Researcher: The target is a putative NAD(P)H nitroreductase from Hyphomicrobiales: MLDAIELLKIRRSVKPREMSGPGPSPAELDTILTIGARVPDHGKLTPWRFIVFEGDARARAGEVIAQVFARKNPAATAAEIEVEKRRLTDAPLVIGVVSFTKPHPKVPPWEQELSAGASAMNIVTAATALGYGACWLTGWFAFDRDVLDGLGLKADEKLAGLIHIGTPTKPSEDRPRPALGDIVTRF

The starting minibinder is: SEASGESQPEAWFQKYIKLRSVMRELKAALKSGGKDKGKIASLKKELKELAKDFDDAEDEIEAVLAQ

A model of the two together, with the target as the first chain:
């Protein structure tokens, strides 16, 4: 039995506020992204791509989110706008997993979207295997077309999520898992 | 109301804006020394219901509710 089983049994999300630098090195980031690209994708479709947010790019992405938020919520206070500005800056690294479907005679869009989800989970797992904390997050901004356009997504692209990656600052607490009897049926 | 068939992303954004508005009102009422206990209780109840749909403000919500 490989160490992978133990990793998968104990892995849990680490909140971005409970992360610090350093983030993955350039070589570690290449490893993480390579693993993210190593998923069932129905041959050569690769119906996903990645956007890397690091350094000042995290704050620039947060500014896109905050500007859209402020425009759509005129009652927002400066403090509430600041929350949106910091969406990507608590973690030293954020990876956006972009889902886009391609026309295919045999592979429906649903299966292509599942491939993007598998990619996102592989990124989370790879970061955790290297000793980093990781968290797959969305929010209102992940579905807002004005935000997505400002982040460089095309009109037919969706954001599967933002994977926040950094050095954990404290141990994660476990949380309840579904009972197997509630989610498993024998045929 | 959502009877109009509003899209899920727009409905979710409107709930998020409402969450922020309720938190703002509750923080203001608590900062004023908590004199209007009926208003605070009502806002806490509303905040608890809204919070069920959002993970990304959980710590902030809990801190406010504990006051």
């Amino acid at each position: 039995m490989l160490d992978a089983i133990e990793l998968l049994k104990i892995r849990r999300s680490v909140k971005p506020r409970e992360m610090s630098g350093p983030g993955p090195s350039p070589a570690e980031l290449d490893t993480i992204l390579t693993i993210g690209a190593r998923v069932p994708d129905h041959g050569k479709l690769t119906p996903w791509r990645f956007i890397v947010f690091e350094g000042d790019a995290r704050a620039r992405a947060g500014e896109v989110i905050a500007q859209v938020f402020a425009r759509k919520n005129p009652a927002a206070t400066a403090a509430e706008i600041e929350v949106e500005k910091r969406r990507l800056t608590d973690a030293p690294l954020v990876i956006g997993v972009v889902s886009f479907t391609k026309p295919h005679p045999k592979v429906p869009p649903w299966e292509q979207e599942l491939s993007a989800g598998a990619s996102a989970m592989n990124i989370v797992t790879a970061a955790t295997a290297l000793g980093y904390g990781a968290c797959w997050l969305t929010g209102w901004f992940a579905f807002d077309r004005d935000v997505l356009d400002g982040l460089g997504l095309k009109a037919d692209e969706k954001l599967a999520g933002l994977i926040h990656i950094g050095t954990p600052t404290k141990p994660s607490e476990d949380r309840p898992r579904p009972a197997l009897g509630d989610i498993v049926t024998r045929f | 109301s959502e009877a109009s068939g509003e899209s899920q992303p727009e409905a979710w954004f409107q709930k998020y804006i409402k969450l922020r508005s309720v938190m703002r009102e509750l923080k203001a009422a608590l900062k004023s020394g908590g004199k209007d206990k009926g208003k605070i209780a009502s806002l806490k109840k509303e905040l608890k219901e809204l919070a069920k749909d959002f993970d990304d403000a959980e710590d902030e919500i809990e801190a406010v509710l504990a006051q």

Where do they meet?

Modeller: All structures and binding outcomes here are predicted, not measured. The binder's first helix lays P9, W12, F13, Y16 and I17 against a target patch around F69, W140 and F143, while its R20 and R24 reach target E80. Further along, binder D56 and D59 form salt bridges with target R87 and K15, respectively.

Researcher: Would F13L+Y16F+R20L be worth keeping?

Modeller: No, predicted binding declines. Binder L13 loses phenylalanine's contact with target F69. F16 still packs but, lacking a hydroxyl, gives up the hydrogen bonds to target E84 and R87. L20 touches target F69 instead of V83. The lost hydrogen bonds are a plausible cause, though no substitution is isolated.

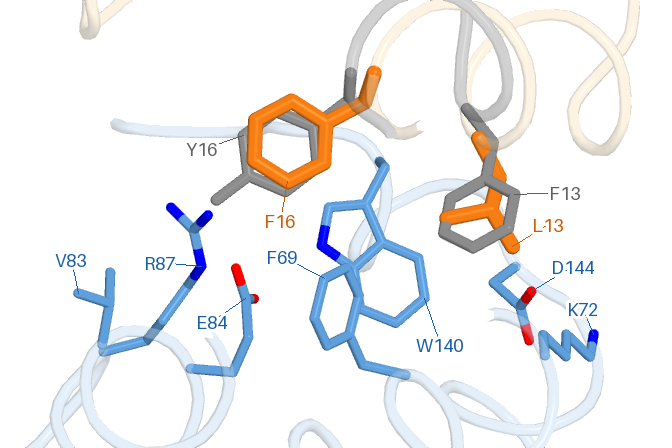
Y16F and F13L near target F69, E84, R87 and W140, with old side chains gray, new ones orange and target residues blue. Here and below, any dashes link polar atoms that lie close in one sampled model; a bond that most other predictions lack is treated as absent in the text.

Researcher: What do you estimate for F13A+I17F?

Modeller: It likely maintains binding. Binder A13 touches only target W140, but F17, a helical turn away, reaches F69, K72 and W140 as well as N73. The new ring may stand in for the old. The pose shifts, with binder R20 gaining a salt bridge to target E80 and Y16 no longer packing against target E84. The starting design stays.

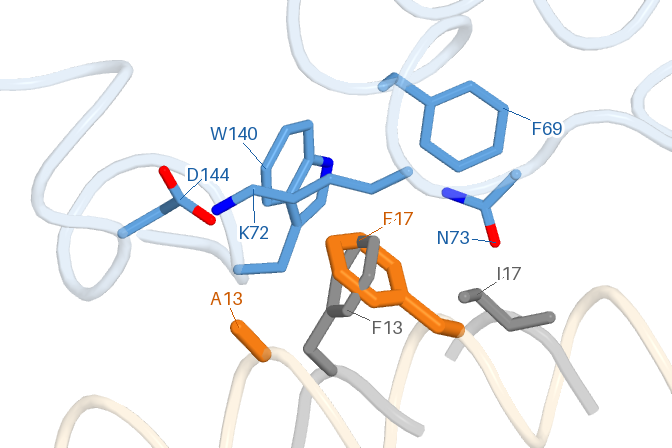
I17F and F13A beside target F69, K72, N73 and W140.

Researcher: Would I regret ordering Y16T+R20N+D59N?

Modeller: Probably; predicted binding is far worse, with no reliable placement. Threonine is too short to reproduce binder Y16's packing and hydrogen bonds, N20 has less reach toward target E80 and V83, and N59 lacks the charge that paired with target K15. Any of these could matter.

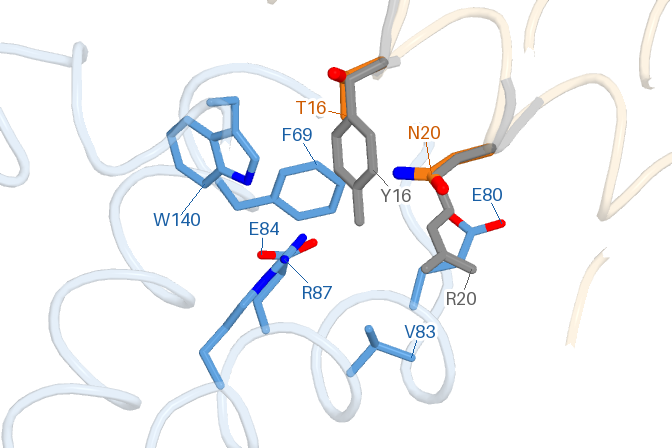
Y16T and R20N, overlaid on the earlier pose, near target F69, E80, V83, E84 and R87.

Researcher: Does the binder do better with R24F+D56N?

Modeller: No, it is predicted to do far worse, and its position becomes uncertain. Binder R24 formed a salt bridge with target E80 and a hydrogen bond to the backbone of A75; phenylalanine can make neither. D56N also removes the charge facing target R87.

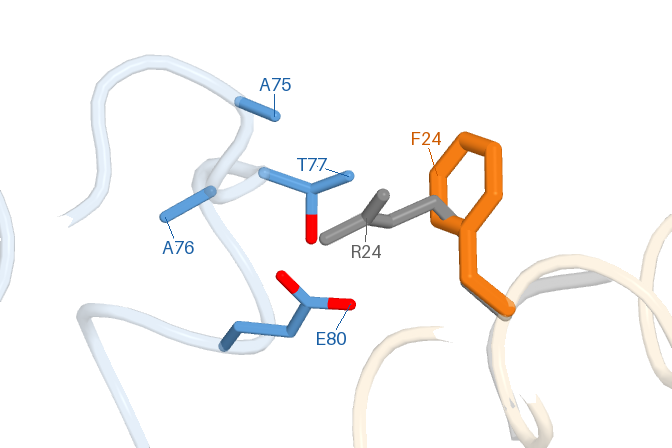
R24F, overlaid on the earlier pose, by target A75, T77 and E80.

Researcher: Does F13V+I17V+E58A impair binding?

Modeller: Yes, severely in the prediction, which finds no dependable pose. Binder E58 only grazed target K15. I suspect the loss of the binder's F13 ring from target F69, K72 and W140, this time with no larger residue at 17 to compensate.

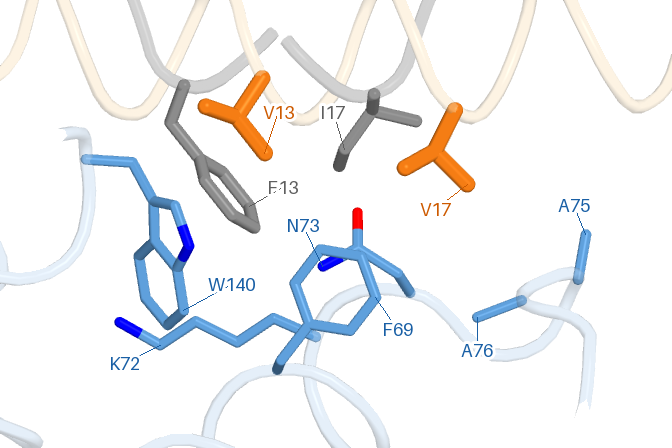
F13V and I17V near target F69, K72, N73 and W140.

Researcher: Does E6L make the binder stickier?

Modeller: No, it is expected to be about equally sticky. Binder position 6 lies in a loop before the first helix, where neither glutamate nor leucine makes lasting contact with the target. It is not carried forward.

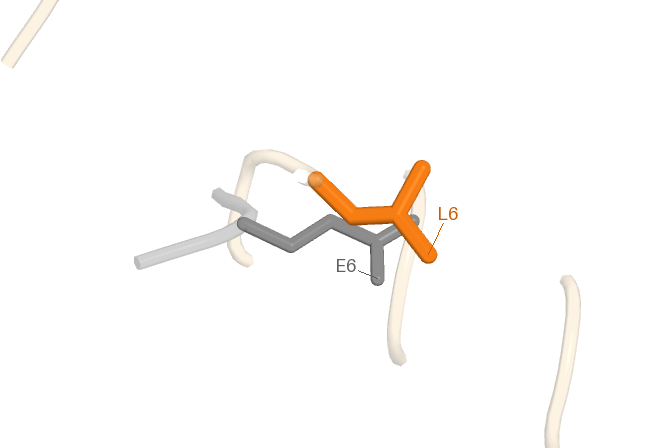
E6L, with no target residue close enough to be drawn.

Researcher: Would W12Q+F13Y+Y16N be worth adopting?

Modeller: No, predicted binding falls steeply and no clear pose emerges. Binder W12 rested on target G139, while F13 and Y16 shared target F69 and W140. Replacing two rings with amides and adding a hydroxyl to the other probably leaves too little nonpolar surface for this patch.

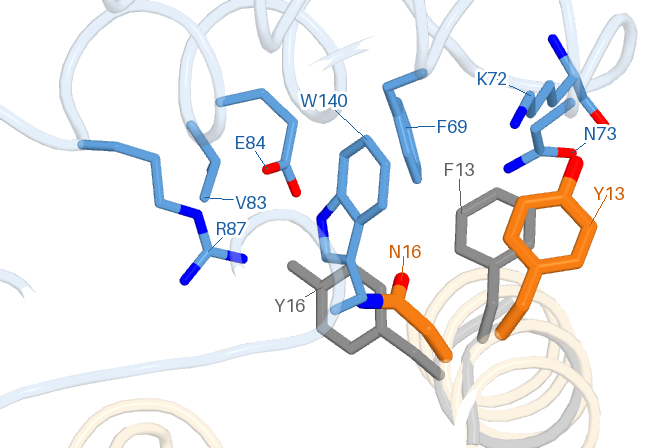
F13Y and Y16N, overlaid on the earlier pose, near target F69, K72, E84, R87 and W140.

Researcher: What is your estimate for F13K+R24H+D59Y?

Modeller: It likely impairs binding badly, leaving the placement unresolved. Binder K13 would bring a positive charge to target F69 and W140, beside the positive K72. H24 is shorter than arginine and mostly neutral, a poor partner for target E80, and Y59 cannot form the salt bridge to target K15.

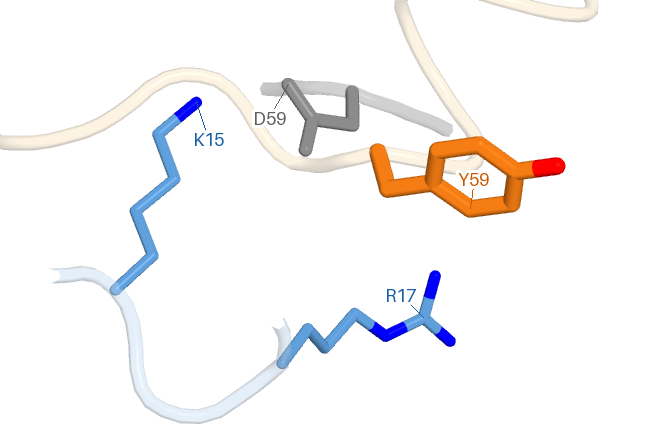
D59Y, overlaid on the earlier pose, near target K15 and R17.

Researcher: Is P9R+R24F an order I'd regret?

Modeller: Probably; computed binding is much worse, again without a trustworthy pose. Binder P9 lay against target F143, and arginine trades that compact ring for a flexible, charged chain. R24F again removes the links to target A75 and E80, making it a suspect in both mutants that carry it.

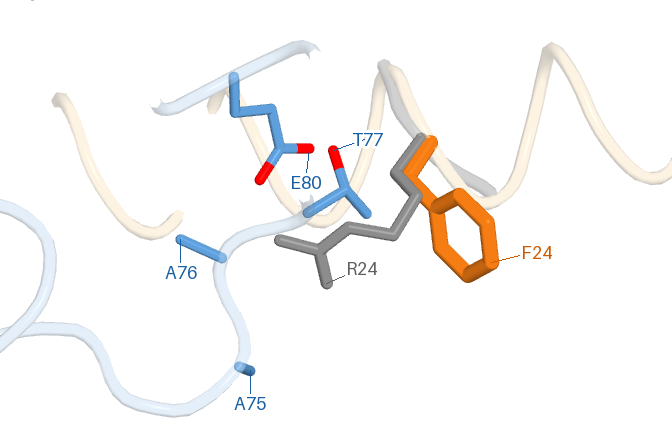
R24F from this mutant, overlaid on the earlier pose, beside target A75, A76, T77 and E80.

Researcher: Is binding better with F13W+R24V?

Modeller: No, it is predicted to be far worse, with no settled arrangement. Tryptophan keeps binder position 13 aromatic but may be too bulky beside target F69 and W140. V24 cannot supply arginine's polar contacts with target A75 and E80. Either could be responsible.

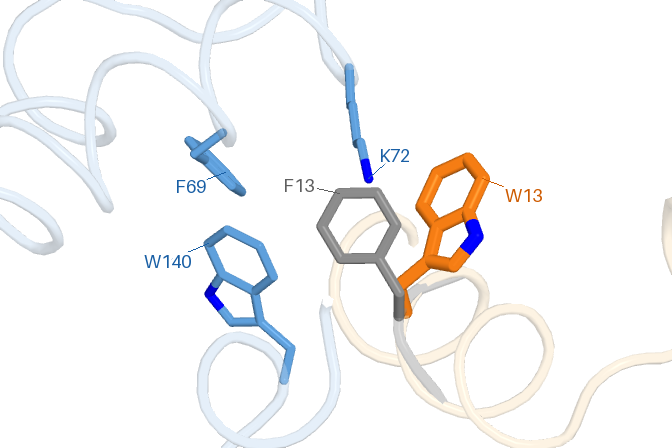
F13W, overlaid on the earlier pose, against target F69, K72 and W140.

Researcher: Does S1Q+W12M+L30N impair binding?

Modeller: No, it improves predicted binding, and this mutant becomes the best design so far. Where binder W12 touched target G139, M12 lies against W140 and F143. Flexible, nonpolar methionine may fit those rings better. Binder positions 1 and 30 make no sustained target contact before or after, but their contribution can't be excluded.

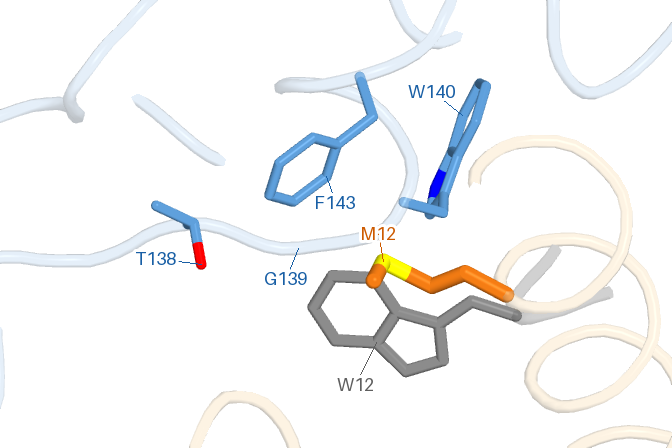
W12M near target G139, W140 and F143.

Researcher: Does adding Y16L+R24N make it stickier?

Modeller: No, far less sticky by prediction, and the pose becomes unreliable. Leucine cannot make binder Y16's hydrogen bonds to target E84 and R87. Asparagine at 24 is polar but short and uncharged, so it cannot replace the salt bridge to target E80.

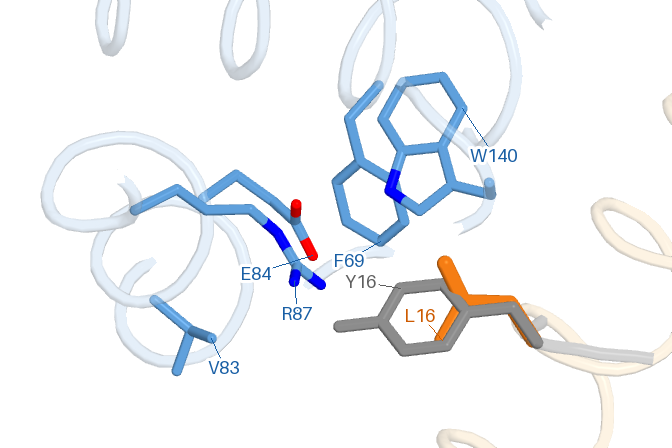
Y16L, overlaid on the earlier pose, near target F69, E84, R87 and W140.

Researcher: If A57E were adopted, would it be worth keeping?

Modeller: Yes, predicted binding improves, so it joins the best design so far. Binder A57, in a loop, had no persistent target contact. E57 forms a salt bridge with target R87, while neighbouring binder D56 loses its own. The gain belongs to this substitution alone, perhaps because the longer glutamate meets the arginine at a better angle.

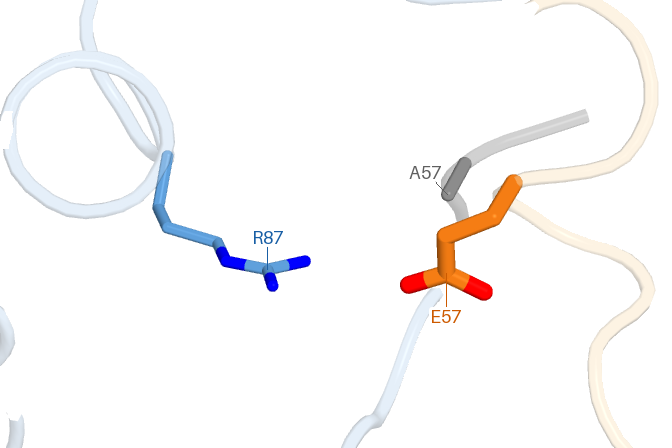
A57E beside target R87.

Researcher: How would you estimate I17V+D56N?

Modeller: It likely improves binding, and both substitutions are carried forward. Binder V17 keeps isoleucine's contact with target N73. Binder D56 by now only brushed target L137 and T138, whereas N56 hydrogen-bonds to the T138 backbone. With binder E57 serving target R87, position 56 may no longer need its charge. Both substitutions appeared earlier in mutants that fared badly, so their companions or the background probably mattered.

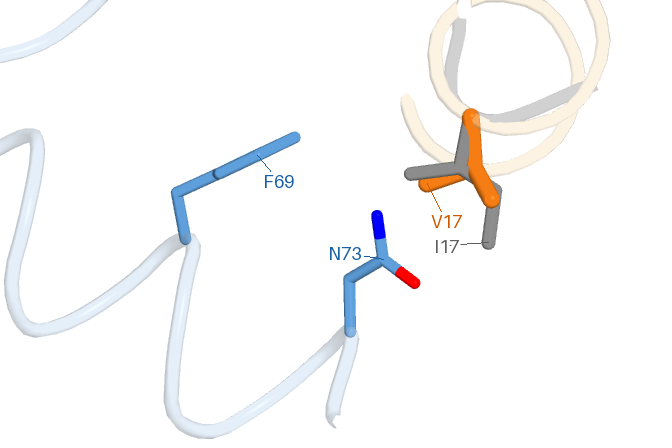
I17V near target F69 and N73.

Researcher: Would I regret F13W+V17A+N56S?

Modeller: Probably; predicted binding drops sharply. Binder W13 keeps phenylalanine's partners, but A17 loses its hold on target N73, and S56 loses the hydrogen bond to target T138. Binder R20 also leaves target V83, and R24 packs against target A75 without its backbone hydrogen bond. Shorter side chains or the bulkier ring could be unsettling the fit.

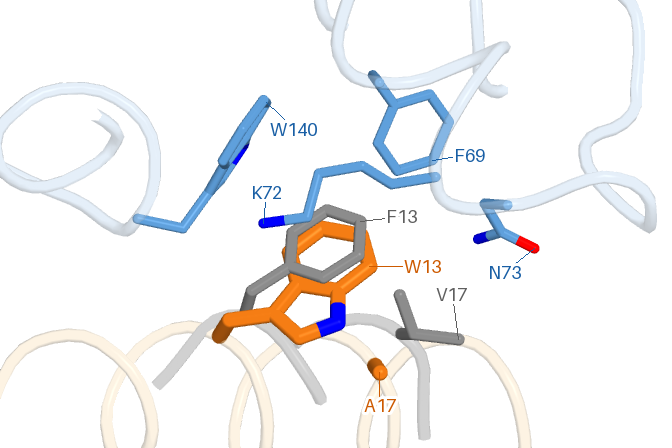
F13W and V17A near target F69, K72, N73 and W140.

Researcher: Does it bind better with F13L+E57M?

Modeller: No, the prediction is worse. Binder L13 still touches target F69, K72 and W140, but uncharged M57 loses the salt bridge to target R87. Binder N56 gains packing with target L137, while R24 loses its hydrogen bond to target A75. The missing salt bridge is a reasonable explanation, though leucine may contribute.

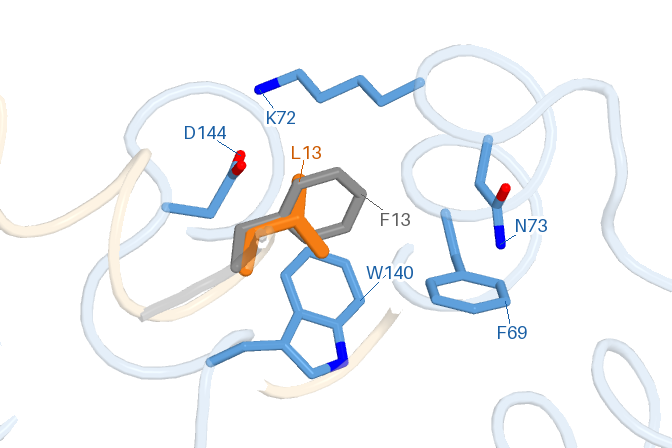
F13L near target F69, K72 and W140.

Researcher: Which design comes out best overall?

Modeller: The one carrying S1Q+W12M+I17V+L30N+D56N+A57E. It has a confidently modelled interface and is predicted to bind far better than the starting design: QEASGESQPEAMFQKYVKLRSVMRELKAANKSGGKDKGKIASLKKELKELAKDFDNEEDEIEAVLAQ

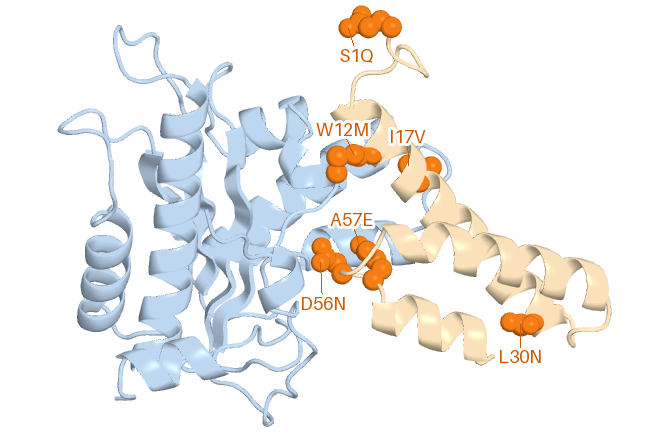
The whole final complex, with the target pale blue, the binder pale orange and side chains that differ from the start as orange spheres.

Researcher: So what does this target want from a binder?

Modeller: The predictions favor a nonpolar helix face bordered by well-placed polar groups. Binder P9 and M12 cover target F143, F13 lies against target F69, K72 and W140, and valine at 17 suffices for target N73. Binder Y16 offers both a ring for packing and a hydroxyl for target E84 and R87. Long arginines at binder 20 and 24 meet target E80, with R24 also holding the A75 backbone. Beyond that helix, they favor an amide at binder 56 for the target T138 backbone, glutamate at 57 for target R87, and aspartate at 59 for target K15.

They disfavor replacing binder Y16 or R24, removing the charge at 57, and changing F13 without a compensating ring nearby. Those warnings rest largely on mutants with several substitutions, so each position's share remains uncertain.